The starting design is a 122-residue nanobody directed at a YCII-related domain-containing protein from Sordariomycetes fungi.

Target sequence: MSLFRRLNPIATQFTSIPLPARTLLRPSIASSSAPRHPSFPGIISPIRTMATPAKKTEWLVVIPDKEGVHEKRLEVRPKHFEGIKPFEESGKFKMGGAVLNEVPKDGNPQNFSFYGSTIIVVADTKEEVLDIIKKDIYTENGVWDIEKVQIWPVLLAFRNP

Starting nanobody: QVQLVESGGGSVQAGGSLRLSCAASGSIENLYFMGWYRQAPGKQRELVAAIYGDGIIVYADFVKGRFTISRDNAKNTVYLQMNSLKPEDTAVYYCKASKPTGENETRLKSYWGQGTQVTVSS

This is the structural model for those sequences.
């Protein structure tokens, strides 16, 4: 009384030549370090066929403003801009600007709805980034809400003009 | 008023070292940062290094570990130790200080030294 006995000949459709995944020959990893060639710094390991640029870590920072600080932000904005100039000029800050809650109607900062700020910071550690942000003029003047700061390492693929 | 006096410039061979000093005087109790800038002939003035009142330091990318900025608070002096000097480092080096000013200190005013010449020969 088995009405659903079905012979399923499914084994006949494989026409590709399977490469055996049995490259069990384990390459013995020599523990010798890379050769030391002080005269030619361009020799790169063949593991990546292109040069991997030496990169410092870049950190995306998003810092909300505290509530009710719109006028304070604008009051101290000139001081903040002058204070961060060495960071900008050195390339320690790669990008920076205001984050807005909405697209502004005009170019007048008095009419902007500020959410906070964003910066891309070159630094070795997240702790270094946080130390810089904690000591910024906007933090010292009660503009930035550093307890809500968000910090991520990033790999920027491009930056168009 | 802030006055800045640079010293320590001169001529050296490539690979040599110089130490620049910038002595600050006047109303210097609340400087926000001090730094070194340089200007080669026909070029715009560019940052070399800066040190903030809280001890944070920044360097221009071209420094690549060759220069070190430091501060002696007892002498109100900022130093730039320049090692592994290259002919491309030839410039007038200026000290800058930035100080809170204006109503409620909402501005930073920049003060500059007279500059000191650094010449690096091949």
């Amino acid at each position: 009384m088995s009405l659903f006995r079905r012979l399923n000949p499914i084994a006949t459709q494989f026409t590709s030549i399977p490469l055996p995944a049995r490259t069990l020959l384990r390459p013995s990893i020599a523990s010798s370090s890379a050769p030391r060639h002080p005269s030619f710094p361009g020799i790169i390991s063949p593991i990546r066929t292109m040069a991997t640029p030496a990169k410092k870590t870049e950190w995306l920072v998003v810092i909300p403003d505290k509530e009710g600080v719109h006028e304070k932000r604008l009051e101290v904005r000139p001081k903040h801009f002058e204070g961060i100039k060495p960071f900008e000029e050195s390339g320690k800050f790669k990008m920076g600007g205001a984050v807005l809650n909405e697209v502004p109607k005009d170019g007048n900062p008095q009419n902007f709805s500020f959410y906070g700020s964003t910066i891309i910071v070159v630094a070795d550690t997240k702790e270094e980034v946080l130390d810089i942000i904690k000591k910024d003029i906007y933090t010292e003047n009660g503009v930035w809400d550093i307890e809500k700061v968000q910090i991520w390492p990033v790999l920027l693929a491009f930056r168009n003009p | 008023q802030v006055q800045l006096v640079e010293s320590g410039g001169g001529s050296v061979q490539a690979g040599g070292s110089l130490r620049l000093s910038c002595a600050a005087s006047g109303s210097i109790e609340n400087l926000y940062f001090m730094g070194w800038y340089r200007q080669a002939p026909g070029k715009q003035r560019e940052l070399v290094a800066a040190i903030y009142g809280d001890g944070i330091i920044v360097y221009a990318d071209f420094v690549k570990g060759r220069f070190t900025i430091s501060r002696d608070n007892a002498k109100n002096t900022v130093y730039l130790q320049m090692n592994s000097l290259k002919p491309e480092d030839t410039a007038v080096y200026y000290c800058k200080a930035s100080k809170p000013t204006g109503e409620n200190e909402t501005r930073l005013k920049s003060y500059w030294g007279q500059g000191t010449q650094v010449t690096v020969s091949s």

All structures and binding outcomes here come from computation, and none has been tested by experiment. Residues are numbered consecutively along each chain, not by an antibody scheme.

The nanobody lies along a mostly helical surface of the target. At the center, binder F33, L47, A50, Y52 and V58 gather around target P86, and Y52 hydrogen bonds to the backbone of target G83. In CDR1, binder Y32 meets target G83 and I137, while framework Y37 hydrogen bonds to target E89. CDR2 extends toward target F87, I132 and K135 through D54 and I56. On the other side, CDR3 runs past target E75, P78, K79 and E82, with binder E105 and T106 making backbone hydrogen bonds to K79.

## Candidate 1: V58M

Computationally, the binder carrying V58M compares very unfavorably with the running best, which is the starting design. Binder V58, in CDR2, rests against target P86, F87, S90 and K92. Methionine is also hydrophobic, but longer and more flexible, and the variant cannot be placed reliably on the target. The site may suit only a compact side chain.

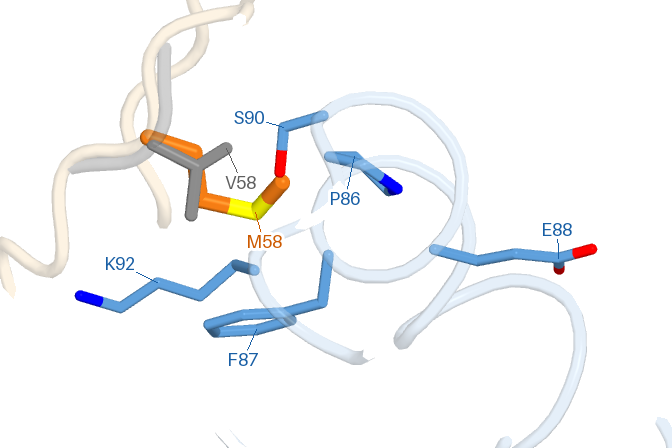
V58M laid onto the earlier design's pose near target P86, F87, S90 and K92, with the old side chain gray, the new one orange and target residues blue. These views use one predicted model apiece and draw its polar contacts as dashes; the text counts only contacts that most of the models share.

## Candidate 2: Y52N

The Y52N mutant looks like a large step backward in predicted binding. Binder Y52, in CDR2, covers target P86 and F87 while hydrogen bonding to the G83 backbone. Asparagine can form hydrogen bonds too, but probably lacks the reach and flat surface to do both jobs. No dependable binding mode emerges.

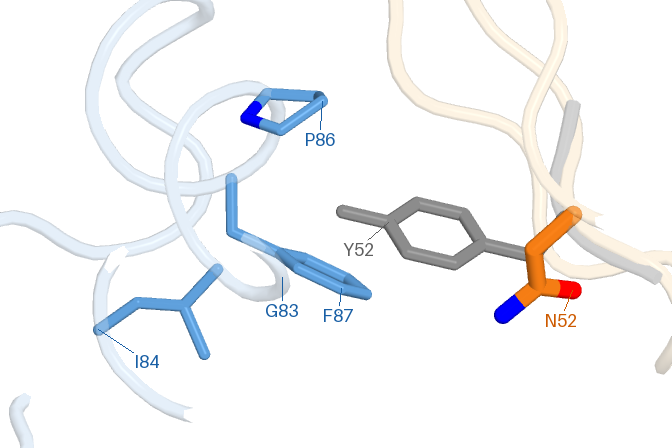
Y52N laid onto the earlier design's pose, with target G83, P86 and F87.

## Candidate 3: D54Q

D54Q sharply weakens predicted affinity for the target. Binder D54, in CDR2, lies against target K135. Glutamine removes the negative charge and adds a methylene, and the modelled complex becomes too uncertain to read contacts from. This candidate alone cannot separate the effects of charge and length.

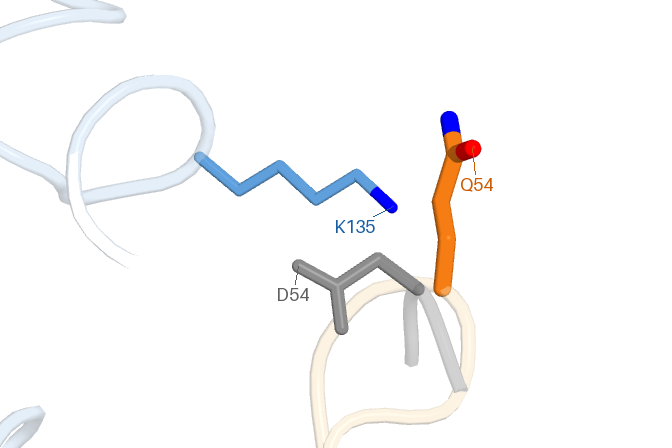
D54Q laid onto the earlier design's pose beside target K135.

## Candidate 4: Y52S

The computed affinity of the Y52S variant, set against the running best, comes out far behind. Serine keeps a hydroxyl but holds it close to the binder's backbone, with no ring to cover target P86 and F87. The variant has no trustworthy placement. As with asparagine, a small polar group seems unable to replace tyrosine.

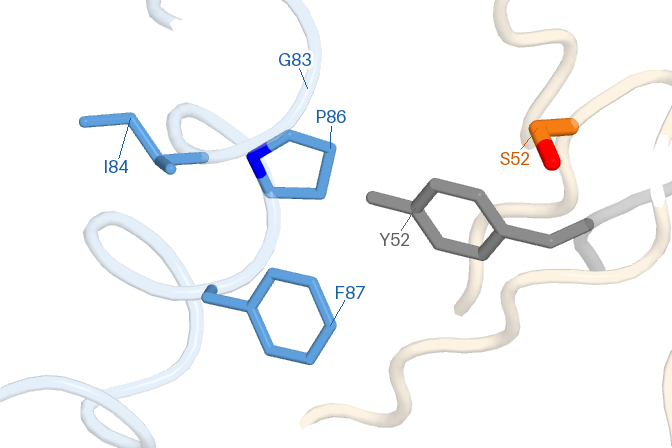
Y52S with target G83, P86 and F87.

## Candidate 5: D54P

In the model, the binder carrying D54P binds much less favorably than the running best. Proline replaces the aspartate next to target K135, and no convincing pose is found. It removes the backbone NH and restricts backbone rotation, which may distort the CDR2 turn between binder Y52 and I56.

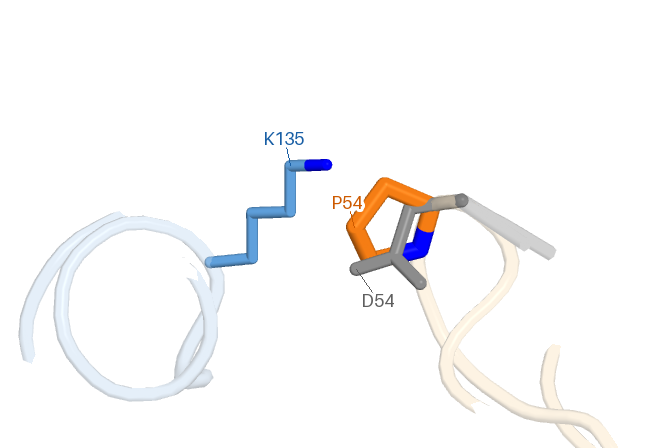
D54P laid onto the earlier design's pose beside target K135.

## Candidate 6: T106W

The T106W mutant looks like a major setback for predicted binding. Binder T106, in CDR3, touches target E75 and shares a backbone-to-backbone hydrogen bond with K79. With tryptophan, the binder's position is unresolved. A bulky indole may fit poorly where the loop runs so close to a charged stretch of helix.

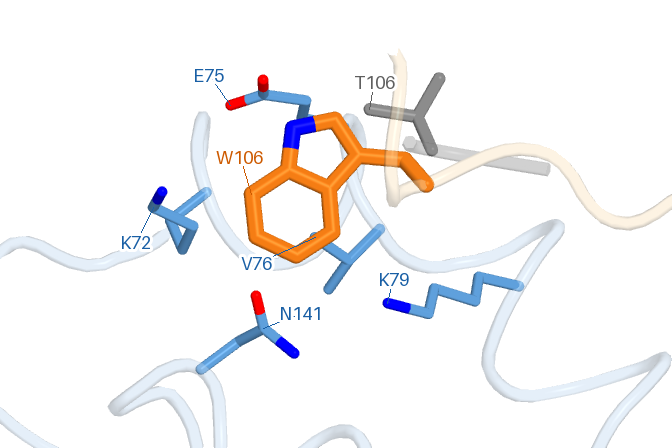
T106W laid onto the earlier design's pose, with target K72, E75, V76 and K79.

## Candidate 7: D54N

D54N improves predicted affinity for the target. Binder N54 sits against target K135 just as aspartate did, so that contact does not explain the gain. Asparagine keeps aspartate's size, drops its charge and adds a hydrogen bond donor, which may suit a surface that also carries target D131 and E140. Since glutamine is neutral too and fares badly, the short length seems to matter. D54N is carried forward in the new running best.

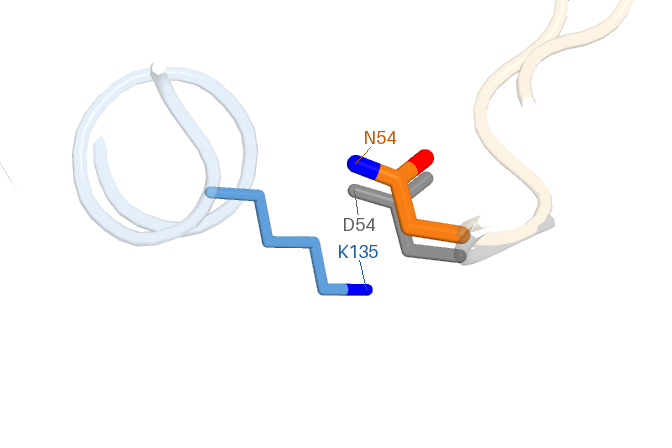
D54N beside target K135.

## Candidate 8: E105P

For E105P, modelled affinity falls far short of the running best. Binder E105, in CDR3, now only grazes target K79, and proline only grazes P78, but the whole binder shifts. Binder F33 gains target E82, Y52 gains packing against G83, and N54 hydrogen bonds to the K135 backbone, while binder V58 loses target P86 and S90. Proline may be reshaping CDR3, and the added contacts evidently do not compensate.

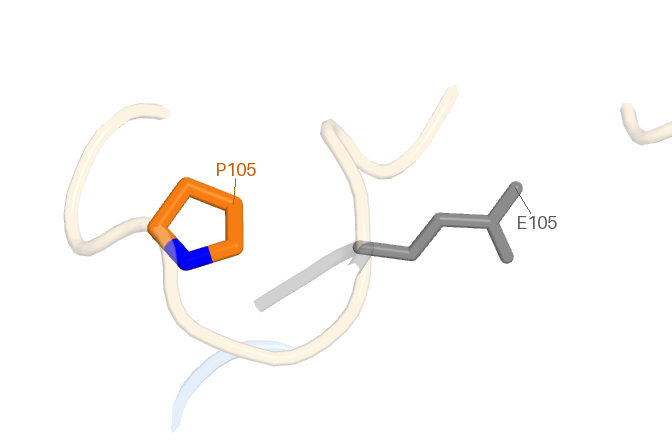
E105P with the old binder laid onto the new pose, and no target residue close enough to be drawn.

## Candidate 9: T106V

Computationally, the T106V binder fares much worse than the running best. Valine nearly matches threonine in shape, with a methyl in place of the hydroxyl, yet the pose that held binder T106 against target E75 and K79 gives way to an uncertain one. Bulk therefore cannot be the whole problem at this position. The hydroxyl may support the loop or suit its polar surroundings.

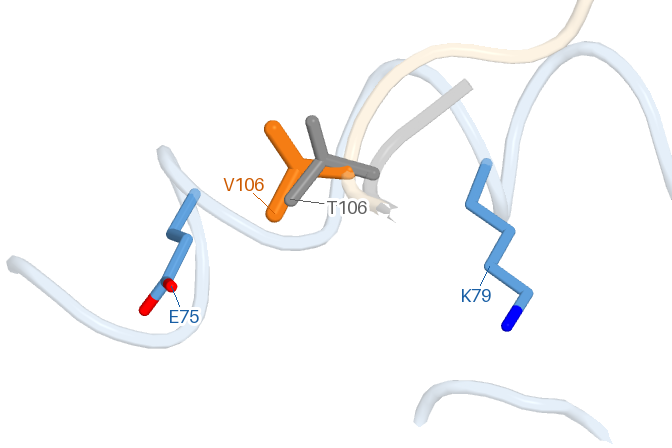
T106V with target E75 and K79.

## Candidate 10: E105Y

The E105Y mutant looks like a steep decline in predicted binding. Tyrosine replaces a binder glutamate that merely brushes target K79, and no reliable complex results. So light a contact explains little. Both proline and tyrosine remove a negative charge near that lysine, so the glutamate may help electrostatically or by maintaining the loop's shape.

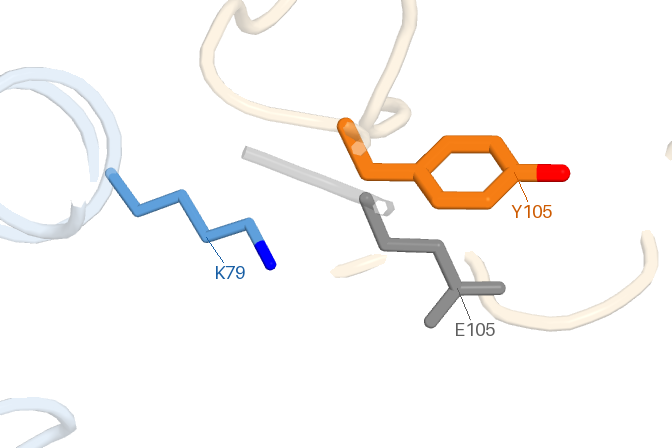
E105Y near target K79.

## Candidate 11: L108V

L108V strengthens predicted affinity for the target. At this CDR3 position, valine keeps leucine's contacts with target K79 and E82, and the binder settles differently. Binder Y32 gains target K79 and E82, and F33 gains E82. In exchange, binder I56 loses target I132, and V58 loses P86 and S90. The shorter side chain may let CDR1 move closer to the helix. L108V joins D54N in the running best.

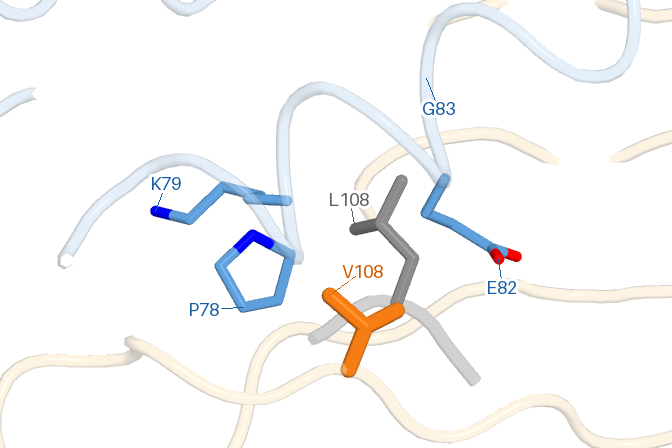
L108V with target P78, K79, E82 and G83.

## Candidate 12: Y52M

The predicted affinity of the Y52M variant comes out well behind the running best. Methionine still contacts target G83, P86 and F87, but cannot make tyrosine's hydrogen bond to the G83 backbone. The pose moves, and binder I56 regains target I132 while V58 regains P86 and S90. However, binder Y32 loses target G83, P100 loses K79, and N54 loses a hydrogen bond that it makes to E140 in the running best. Together with asparagine and serine, this suggests that the position needs both a broad nonpolar surface and a far-reaching hydroxyl.

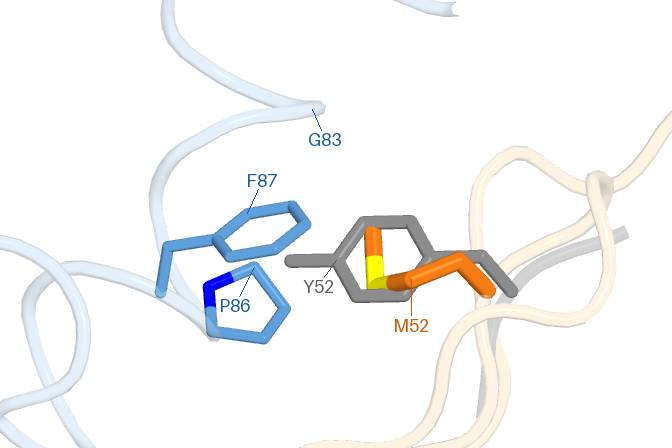
Y52M with the old binder laid onto the new pose, showing target G83, P86 and F87.

## Candidate 13: S98Y

In the model, the binder carrying S98Y compares very poorly with the running best. Binder S98, in CDR3, now sits against target E82 and hydrogen bonds to it. Tyrosine carries its hydroxyl much farther out, and the variant finds no well-defined placement. Its ring probably crowds a spot where serine fits closely.

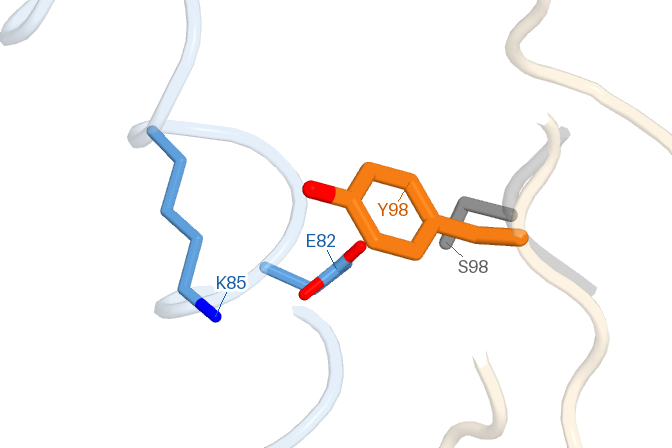
S98Y laid onto the earlier design's pose, with target E82 and K85.

## Candidate 14: T106I

The T106I mutant looks like a step backward in predicted binding. By now binder T106 contacts only target E75, and isoleucine keeps that contact while the pose shifts. The contacts do not account for the loss, though all three replacements tried here remove the hydroxyl. The penalty is milder than with valine or tryptophan, but those were made in earlier designs and are not directly comparable.

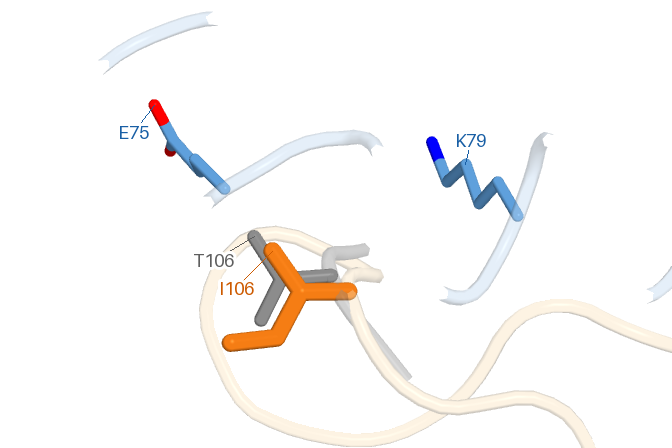
T106I with target E75 and K79.

## Candidate 15: I56Y

I56Y leaves predicted affinity for the target about as it is. Binder I56, in CDR2, touches target F87 and K135, whereas tyrosine touches F87 and I132. The binder shifts, and its E105 forms a salt bridge with target K79. There appears to be room for a ring, but the gains and losses seem to cancel. The running best keeps isoleucine.

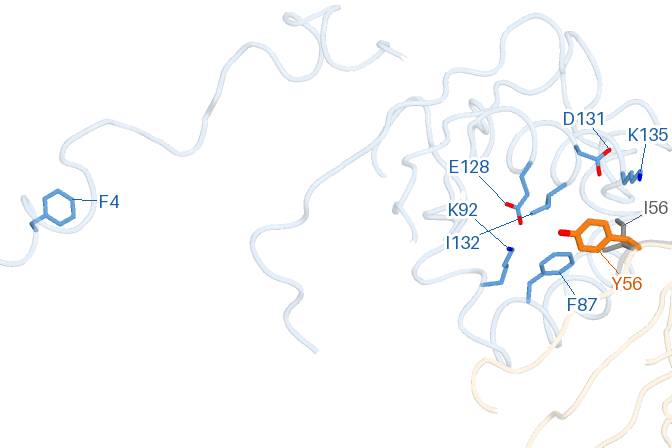
I56Y with target residues including F87, I132 and K135.

## Candidate 16: I56L

The computed affinity of the I56L variant comes out ahead of the running best. Leucine keeps isoleucine's contacts with target F87 and K135 and also reaches I132. As the pose adjusts, binder V58 returns to target P86 and T106 leaves E75. Leucine branches farther from the backbone, which may let it span the hydrophobic patch while staying against the lysine's aliphatic stem. I56L is carried forward.

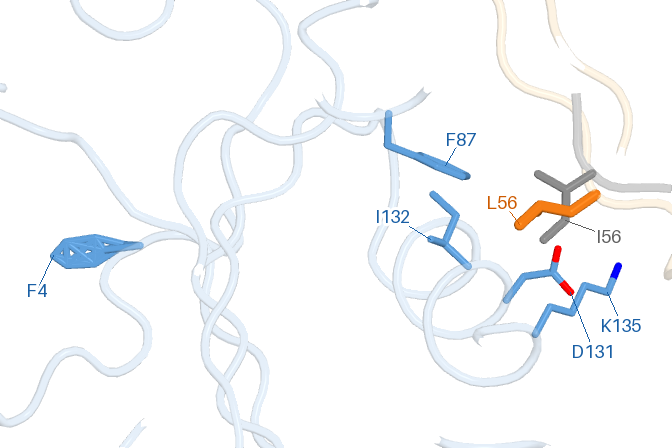
I56L with target residues including F87, I132 and K135.

## The resulting design

The best design overall is D54N/I56L/L108V. It is predicted to bind far better than the starting nanobody, and its interface is modelled with confidence.

Final nanobody: QVQLVESGGGSVQAGGSLRLSCAASGSIENLYFMGWYRQAPGKQRELVAAIYGNGLIVYADFVKGRFTISRDNAKNTVYLQMNSLKPEDTAVYYCKASKPTGENETRVKSYWGQGTQVTVSS

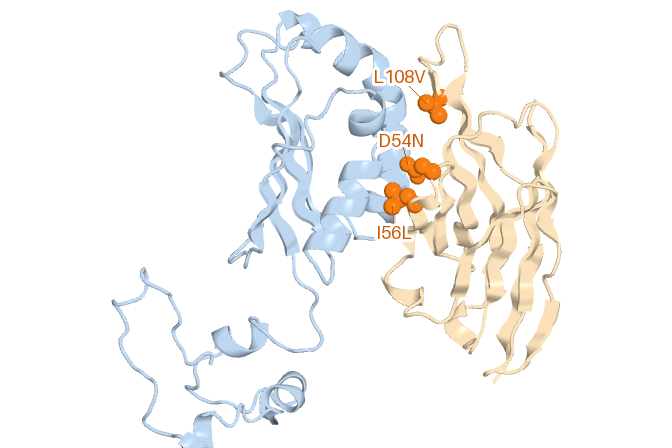
The whole final complex, with the target pale blue, the binder pale orange and the side chains changed by D54N/I56L/L108V as orange spheres.

## What this target wants from a binder

The predictions favor a hydrophobic center over target P86 and F87. Binder position 52 does best as tyrosine, which combines packing with a hydrogen bond to the target G83 backbone. Position 58 prefers compact valine to methionine, and position 56 favors leucine, which spans target F87, I132 and K135. Beside them, a short, neutral asparagine at binder position 54 hydrogen bonds to target E140 and the K135 backbone.

Around target E82, the final model places polar partners: binder K96 forms a salt bridge, and S98 and S110 form hydrogen bonds. Valine at binder position 108 fits against target P78, K79 and E82. Binder Y32, F33, Y37, L47, A50, K96, P100 and S110 all contribute contacts, but none was varied, so their preferences remain untested.

The predictions disfavor proline at binder positions 54 and 105, glutamine at 54, aromatic bulk at 98 and 105, and nonpolar replacements for T106. Binder E105 and T106 make no notable contact in the final model, yet every substitution tried there lowers predicted affinity, so sparse contact is no sign that a residue is free to change. The predicted gains all come from conservative substitutions that adjust charge, length or branching.